Side-chain replacements in an antibody Fv modelled against a Kaistella carnis peroxiredoxin family protein

Target, a peroxiredoxin family protein from Kaistella carnis (possibly a single domain of it): MSCKIILKNAAISALIFGSSWCSACPEELLQISGLYSKWKEQGVEVVFVSLDTDAEVFKKFVDRFPFISISDYKKWESPAVKNYHIFETPTIFLLDKNRKIILRPNDAKQLDSWIDFYLIKGNQ

Starting antibody Fv: VH: QVQLPESGPRLVKPSETLSLTCSVSGESDLNTYIEWTWIRQHPGKGLEWIGNIDTTGDTFYSPSLKTRLTISIDTSKNQFYLRLNSATAADTAVYYCARATFYVSSETGKFIRKAVWGQGTTVTVSS VL: DIVMTQSPLSLPVTPGEPASISCRSSQSLLLSNGNNFLDWYLQKPGQSPQLLIYLASNRSSGVPDRFSGSGSGTYFTLKISRVEAEDVGVYYCMQNLSKRLTFGQGTKVEIK

Folding the sequences together gives this model.
Amino acid sequence: MSCKIILKNAAISALIFGSSWCSACPEELLQISGLYSKWKEQGVEVVFVSLDTDAEVFKKFVDRFPFISISDYKKWESPAVKNYHIFETPTIFLLDKNRKIILRPNDAKQLDSWIDFYLIKGNQ
Amino acid sequence: QVQLPESGPRLVKPSETLSLTCSVSGESDLNTYIEWTWIRQHPGKGLEWIGNIDTTGDTFYSPSLKTRLTISIDTSKNQFYLRLNSATAADTAVYYCARATFYVSSETGKFIRKAVWGQGTTVTVSS
Amino acid sequence: DIVMTQSPLSLPVTPGEPASISCRSSQSLLLSNGNNFLDWYLQKPGQSPQLLIYLASNRSSGVPDRFSGSGSGTYFTLKISRVEAEDVGVYYCMQNLSKRLTFGQGTKVEIK
């Protein structure tokens, strides 16, 4: 799976599922965008997996975001969506270096706090 | 409620294994971090952290006890366990279990912490 | 390991008067998000410890507002604005930044 390859070298990673048609997703992804440069410097990688089905709509939507964004244009039939049992958007996961789900933060604020927690507490 | 073994001092002979069970209850979800922790207190002394196991299944042990210590959890029974091999008189103490959680407020992004401790059980290591 | 040092170790108090306990850590307990990973516990005579203050300054549920915590980084203070007889016991600070938790030595508060 291409998102698993992208995340292979990160100590912890954030995986976000969403879409351009999800009403809550633009604001959430914008907040994540504002935090991304800090996380990237700390060795955290972010991947957005879109459920969009139209490549032009997807490209236009994600052009504003600094993190890696991917879509296979299969909406709910996407292997990633099925593998992570996605039933709603946005859905955020925090993953360890082996891509095991550590936590499912509800929003960008919680994600940021948990990233700080795992980068520091686990290394003491 | 956290529960420990039956009441009364627990007597363990030297060189034998000290074994304790802690029964805990409480909700968990994929947006909390939980530590199940053993702490002991020698007569007249302060609190000493022994070790813990967390929601990821990782265990962390006090360096002085690491070679003799095993902490494990059975989530289907809501119990976690302490095994301390090769007990000596120096292991005589009151043993506490605790369940501590971190939550993150969706409104503020700040951590919220809760902790529940058991009542403690006295373990005496003596011939 | 993060070493926690409390002062004083013994604190005789007069009821109705304020009391103050300090706690120093060998390294900063402050995260970039503003949280200080420092808790205060009270162990009343014959009881197990109970959480009073979490993350340096937040009162745990049911804790009277005469208890307050302050400080940041490596130095923290627990204050009792008016000591009551029920406040006797041993107070511990504990860092929870590391997964290897450490406690201060304890401060015994007793009525003189």
């Amino acid at each position: 799976m291409s998102c698993k390859i992208i995340l292979k070298n990160a100590a912890i990673s954030a995986l976000i599922f969403g879409s351009s048609w999800c009403s809550a997703c633009p604001e959430e992804l914008l907040q994540i965008s504002g935090l991304y440069s800090k996380w990237k410097e700390q060795g955290v990688e972010v991947v957005f997996v879109s459920l969009d089905t139209d490549a032009e709509v997807f490209k236009k939507f994600v052009d504003r975001f600094p993190f890696i964004s991917i879509s296979d244009y299969k909406k709910w039939e996407s292997p990633a969506v099925k593998n992570y049992h996605i039933f709603e958007t946005p859905t955020i996961f925090l993953l360890d270096k082996n891509r095991k789900i550590i936590l499912r933060p509800n929003d960008a604020k919680q994600l940021d706090s948990w990233i700080d927690f795992y980068l520091i507490k686990g290394n003491q | 409620q956290v529960q420990l073994p039956e009441s009364g001092p627990r007597l363990v002979k030297p060189s034998e294994t000290l074994s304790l069970t802690c029964s805990v209850s409480g909700e968990s979800d994929l947006n909390t971090y939980i530590e199940w922790t053993w702490i002991r207190q020698h007569p007249g002394k302060g609190l000493e952290w022994i070790g813990n196991i967390d929601t990821t299944g990782d265990t962390f042990y006090s360096p002085s006890l690491k070679t003799r210590l095993t902490i494990s959890i059975d989530t289907s029974k809501n119990q976690f366990y302490l095994r301390l091999n090769s007990a000596t008189a120096a292991d005589t103490a009151v043993y506490y279990c605790a369940r501590a959680t971190f939550y993150v407020s969706s409104e503020t992004g700040k951590f919220i912490r809760k902790a529940v401790w058991g009542q403690g059980t006295t373990v005496t290591v003596s011939s | 390991d993060i070493v926690m040092t409390q002062s004083p170790l013994s604190l005789p108090v007069t009821p109705g008067e304020p009391a103050s306990i300090s706690c120093r850590s060998s390294q900063s307990l402050l995260l970039s998000n503003g949280n200080n990973f420092l808790d205060w516990y009270l162990q009343k005579p014959g009881q197990s410890p109970q959480l009073l203050i979490y993350l340096a300054s937040n009162r745990s549920s049911g804790v009277p507002d005469r208890f307050s915590g302050s400080g940041s980084g490596t130095y923290f203070t627990l204050k009792i604005s008016r000591v009551e007889a029920e406040d006797v016991g041993v107070y511990y600070c504990m860092q929870n930044l590391s997964k290897r938790l450490t406690f201060g030595q304890g401060t015994k508060v007793e009525i003189k």

The site comprises a loop stretch from I101 to N106, the helical residues Q110, S113, W114, D116, F117, Y118, I120 and K121, and the terminal loop residue Q124. Antibody residues are labelled heavy-chain or light-chain and numbered sequentially along each chain; unlabelled residues belong to the target. All structures and effects come from computational prediction, and none is measured. Each step is compared with the template, the best design up to that point, which is initially the starting Fv.

Step 1 replaces Y with G at heavy-chain position 33, in CDR-H1, where the tyrosine rests against W114, F117, Y118 and K121. The replacement is predicted to diminish binding, and the template is kept. Glycine only grazes L103 and W114, while heavy-chain S106 gains hydrogen bonds to D107 and Q110. These apparently cannot make up for removing a ring from an aromatic patch of the target.

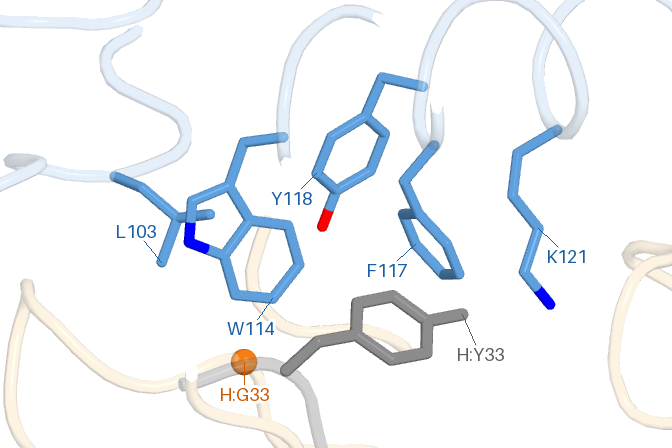
Y to G at heavy-chain position 33 beside W114, F117, Y118 and K121, with the old side chain in gray, the new residue in orange and target residues in blue. In every panel, a dashed line is a polar contact in that particular model; a bond that most other predictions lack is treated as absent in the text.

Step 2 combines S to D at heavy-chain position 106 (CDR-H3) with N to S at light-chain position 96 (CDR-L3). The serine lies at the fringe of D107, K109 and Q110, and the asparagine hydrogen-bonds to K121 through its backbone. Predicted affinity decreases sharply, so neither is adopted. The model cannot place this variant reliably on the target. An aspartate near the acidic D107 could be repelled, but this step alone cannot separate the two replacements.

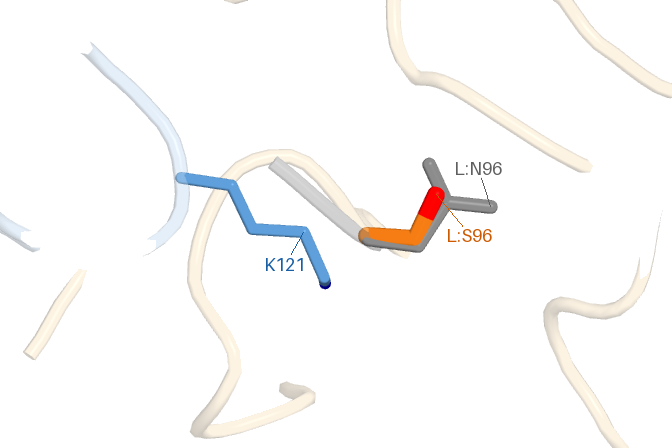
N to S at light-chain position 96 beside K121, with the variant overlaid on the template's pose.

Step 3 introduces L to Y at heavy-chain position 30, in CDR-H1. The leucine lies against R104, and their backbones share a hydrogen bond. Predicted binding is essentially unchanged, and leucine stays. Tyrosine preserves both interactions, probably because a backbone bond depends little on the side chain and either residue can cover part of the arginine.

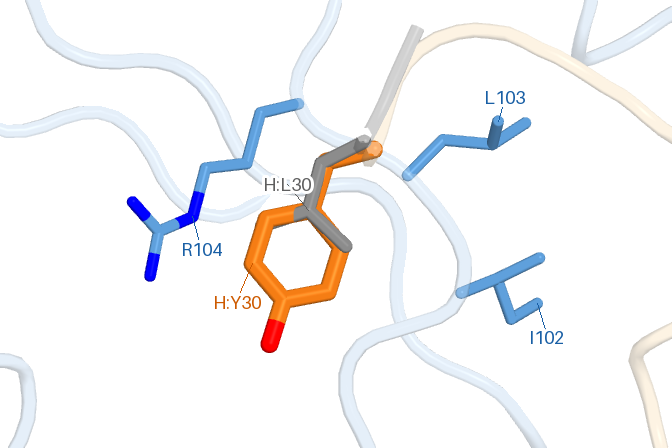
L to Y at heavy-chain position 30, with I102, L103 and R104.

Step 4 makes two replacements in CDR-H3, F to Y at heavy-chain position 102 and V to I at heavy-chain position 104. The phenylalanine contacts W114 and F117; the valine contacts Q110, S113 and W114, with a backbone hydrogen bond to Q110. The pair is expected to enhance affinity, and this variant becomes the template. The tyrosine now sits against F117 and the isoleucine against Q110 and W114. The backbone bond to Q110 disappears, as does one from heavy-chain G109 to S113. Slightly larger side chains may fit the helix surface better, but the contacts offer no clear explanation, and neither replacement can be credited alone.

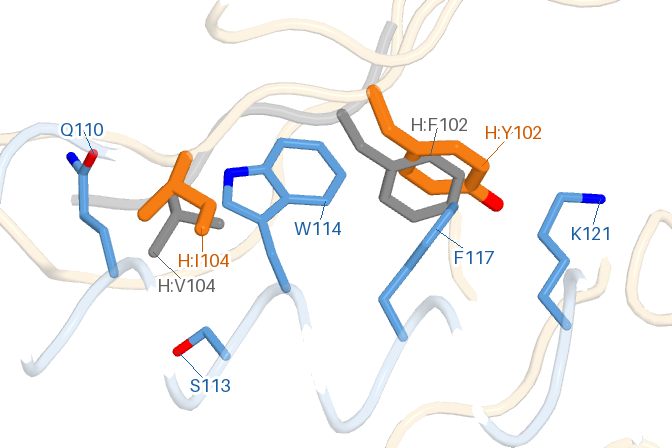
F to Y at heavy-chain position 102 and V to I at heavy-chain position 104, with Q110, S113, W114, F117 and K121.

Step 5 pairs S to F at heavy-chain position 106 with L to Y at light-chain position 97, in CDR-L3. In this template the serine has no persistent target contact, while the leucine meets I120. The variant ranks far worse and is set aside. The phenylalanine finds no stable partner, and the tyrosine contacts Q124 in place of I120. Loss of the aliphatic pairing is a plausible cost, although a bulky residue could also disturb CDR-H3.

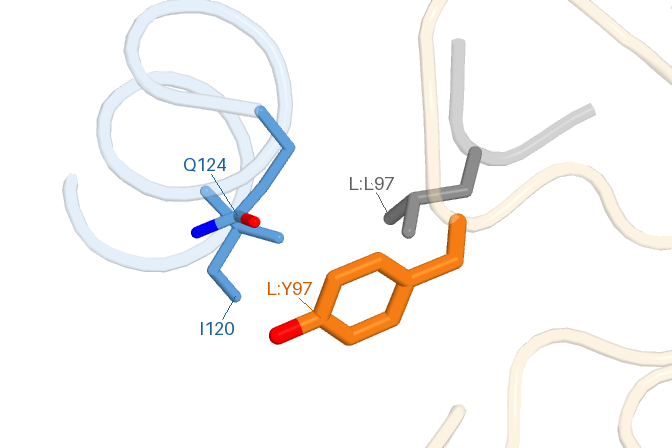
L to Y at light-chain position 97, with I120 and Q124.

Step 6 tests S to V at light-chain position 32, in CDR-L1, where the template's serine only brushes D116. The variant ranks about level with the template, which is retained. Valine makes no lasting contact, and heavy-chain T56 loses its contact with I102. The serine's marginal interaction seems to contribute little.

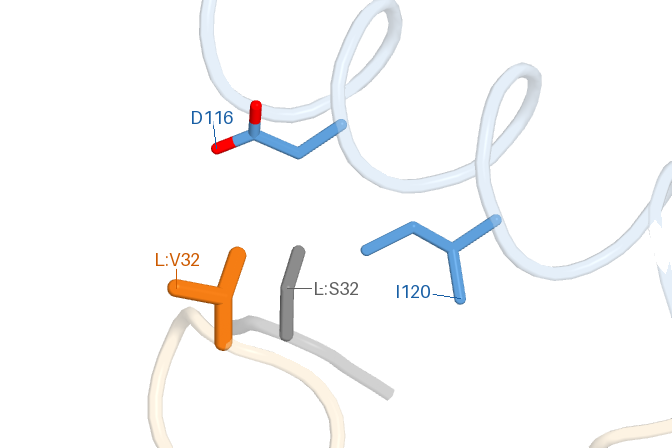
S to V at light-chain position 32, with D116 and I120.

Step 7 returns to N to S at light-chain position 96, now on its own. The asparagine still bonds to K121 through its backbone. No appreciable change in affinity is predicted, and asparagine remains. Serine makes the same bond, as expected for a main-chain interaction. This points to the heavy-chain aspartate, or to the combination, as the source of the loss in step 2, though the template has since changed.

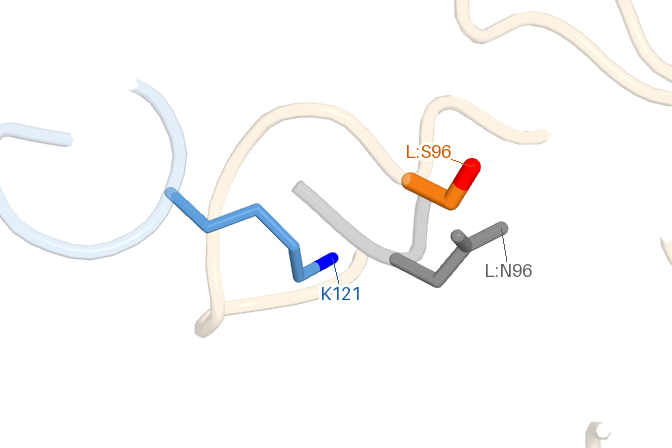
N to S at light-chain position 96, with K121.

Step 8 joins G to Y at heavy-chain position 57 (CDR-H2) with S to N at light-chain position 32. The glycine makes no consistent contact, and the serine is at the edge of D116. Predicted binding holds steady, so the template stands. The tyrosine just reaches K100 and the asparagine has no regular partner, suggesting that both positions are peripheral.

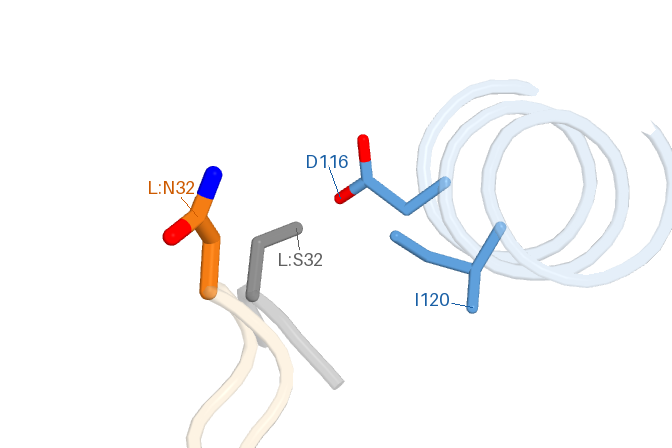
S to N at light-chain position 32, with D116 and I120.

Step 9 exchanges F for L at light-chain position 37, in CDR-L1, where the ring lies against F117 and K121. Expected affinity is about the same, and phenylalanine is kept. Leucine touches both residues only lightly. Close aromatic packing therefore appears dispensable here, at least with a fairly large hydrophobic residue in its place.

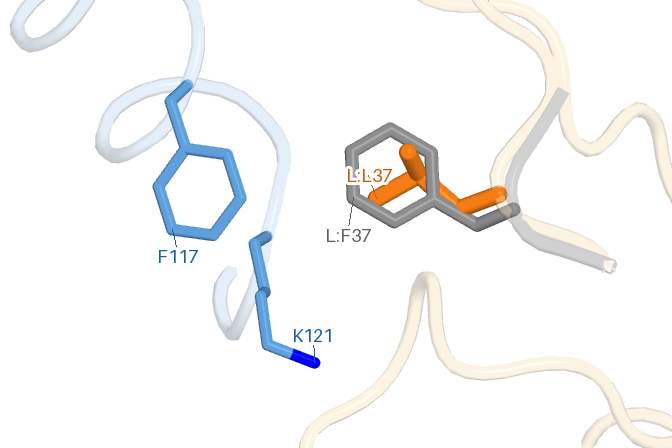
F to L at light-chain position 37, with F117 and K121.

Step 10 combines F to V at light-chain position 37 with L to S at light-chain position 97. The original residues contact F117 and K121, and I120, respectively. Together the replacements are predicted to weaken binding and are not carried forward. Valine falls out of steady contact, and serine gives up I120 while forming a backbone hydrogen bond to Q124. Light-chain N96 now bonds to K121 through its side chain instead of its backbone. Reduced hydrophobic coverage of the helix is the likely cause, but the share of each replacement is unknown.

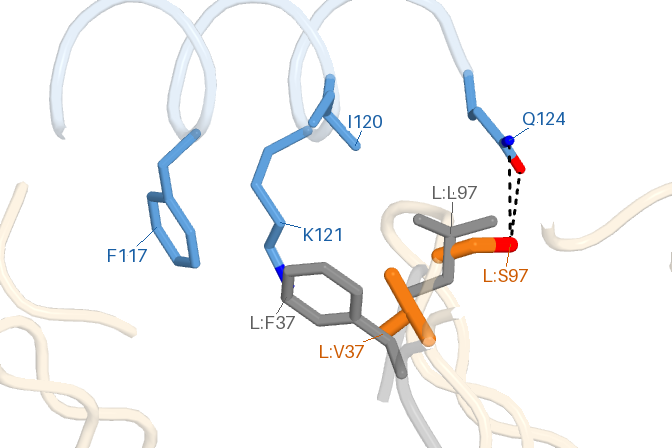
F to V at light-chain position 37 and L to S at light-chain position 97, with F117, I120, K121 and Q124.

Step 11 places T to Y at heavy-chain position 56, in CDR-H2, where the threonine contacts I102. Predicted affinity decreases, and threonine is retained. The tyrosine reaches both I102 and Y118, but heavy-chain Y33 loses its own contact with Y118. The new ring may thus compete with a neighbour for surface that is already covered.

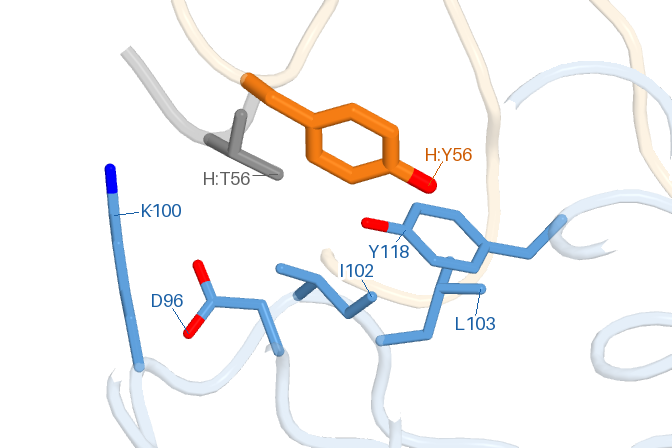
T to Y at heavy-chain position 56, with K100, I102, L103 and Y118.

Step 12 makes Y to L at heavy-chain position 33 and E to P at heavy-chain position 35. The tyrosine spans W114, F117, Y118 and K121, and the glutamate forms a salt bridge with K121. This pair is expected to reduce affinity greatly, leaving the template in place. No dependable bound arrangement emerges. The variant lacks both the ring and the charge partner for K121, and proline may distort the backbone; any of these could contribute.

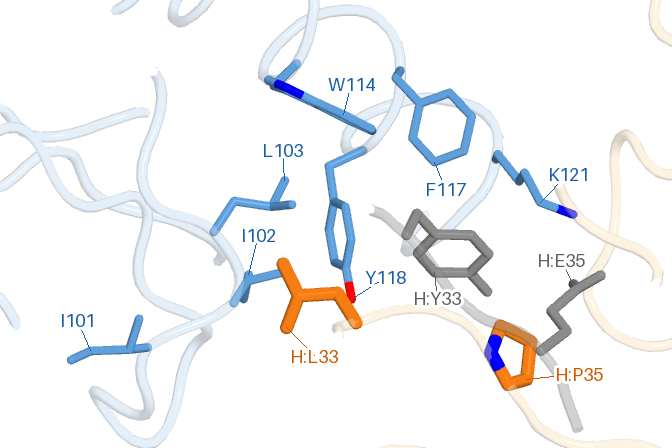
Y to L at heavy-chain position 33 and E to P at heavy-chain position 35, overlaid on the template's pose, with W114, F117, Y118 and K121.

Step 13 introduces N to K at heavy-chain position 31, in CDR-H1, where the asparagine hydrogen-bonds to Q110 and W114. The replacement is predicted to boost binding and enters the template. Lysine turns to the target loop, lying along R104 and hydrogen-bonding to its backbone and to N106. Heavy-chain L30 gains contacts with I101 and L103, and heavy-chain Y102 with K121. The long side chain probably seats CDR-H1 more closely on the loop, which seems to outweigh the nearby positive charge of R104.

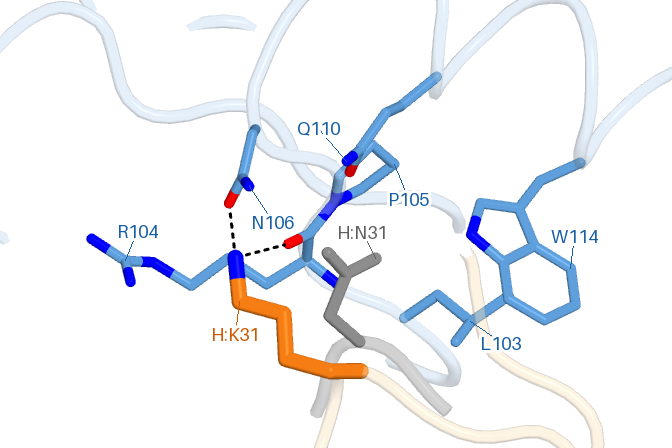
N to K at heavy-chain position 31, with R104, N106, Q110 and W114.

Step 14 tests Y to F at heavy-chain position 33, whose tyrosine still contacts W114, F117, Y118 and K121. The two designs rank about equally, and tyrosine stays. Phenylalanine keeps the aromatic contacts but no longer reaches K121. Taken with the glycine and leucine variants, this suggests that the ring matters much more than its hydroxyl.

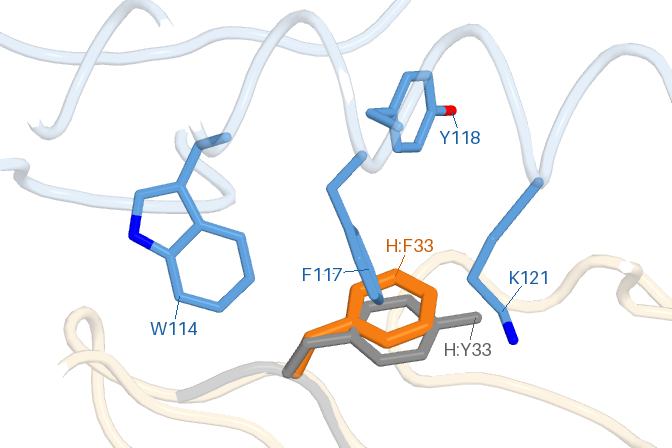
Y to F at heavy-chain position 33, with W114, F117, Y118 and K121.

The best design is the template from step 13, carrying N to K at position 31, F to Y at position 102 and V to I at position 104, all in the heavy chain. It ranks far better than the starting Fv, and its interface is predicted with confidence.

Final antibody Fv: VH: QVQLPESGPRLVKPSETLSLTCSVSGESDLKTYIEWTWIRQHPGKGLEWIGNIDTTGDTFYSPSLKTRLTISIDTSKNQFYLRLNSATAADTAVYYCARATYYISSETGKFIRKAVWGQGTTVTVSS VL: DIVMTQSPLSLPVTPGEPASISCRSSQSLLLSNGNNFLDWYLQKPGQSPQLLIYLASNRSSGVPDRFSGSGSGTYFTLKISRVEAEDVGVYYCMQNLSKRLTFGQGTKVEIK

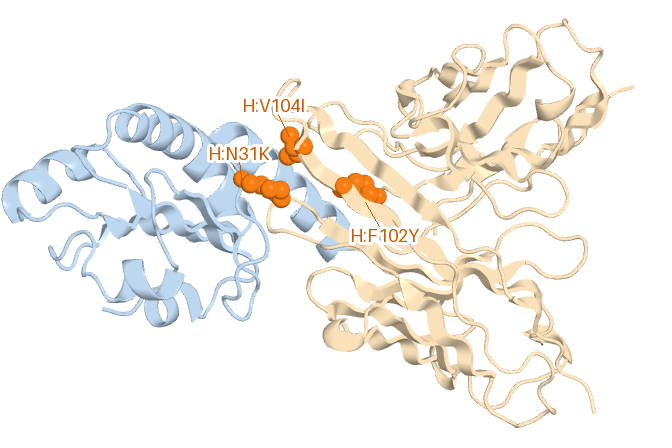
The final complex, with the target in pale blue, the antibody in pale orange and side chains that differ from the start as orange spheres.

For this target, the predictions favor aromatic and aliphatic coverage of the helix face around W114, F117 and Y118. That means a tyrosine or phenylalanine ring at heavy-chain position 33, with heavy-chain Y102 and I104 adopted together alongside the untested heavy-chain F111. On the loop, they favor lysine at heavy-chain position 31 to bond with the R104 backbone and N106, next to leucine or tyrosine at heavy-chain position 30. Heavy-chain E35 opposite K121 and light-chain L97 against I120 appear worth keeping, although both were replaced only in pairs. Light-chain position 37 accepts phenylalanine or leucine, and light-chain positions 32 and 96 tolerate the small side chains tried singly.

The predictions disfavor stripping the side chain from heavy-chain position 33, putting tyrosine at heavy-chain position 56, and shrinking light-chain positions 37 and 97 together. Aspartate or phenylalanine at heavy-chain position 106 and proline at heavy-chain position 35 also warrant caution, since each occurs in a paired replacement with a large predicted loss of binding.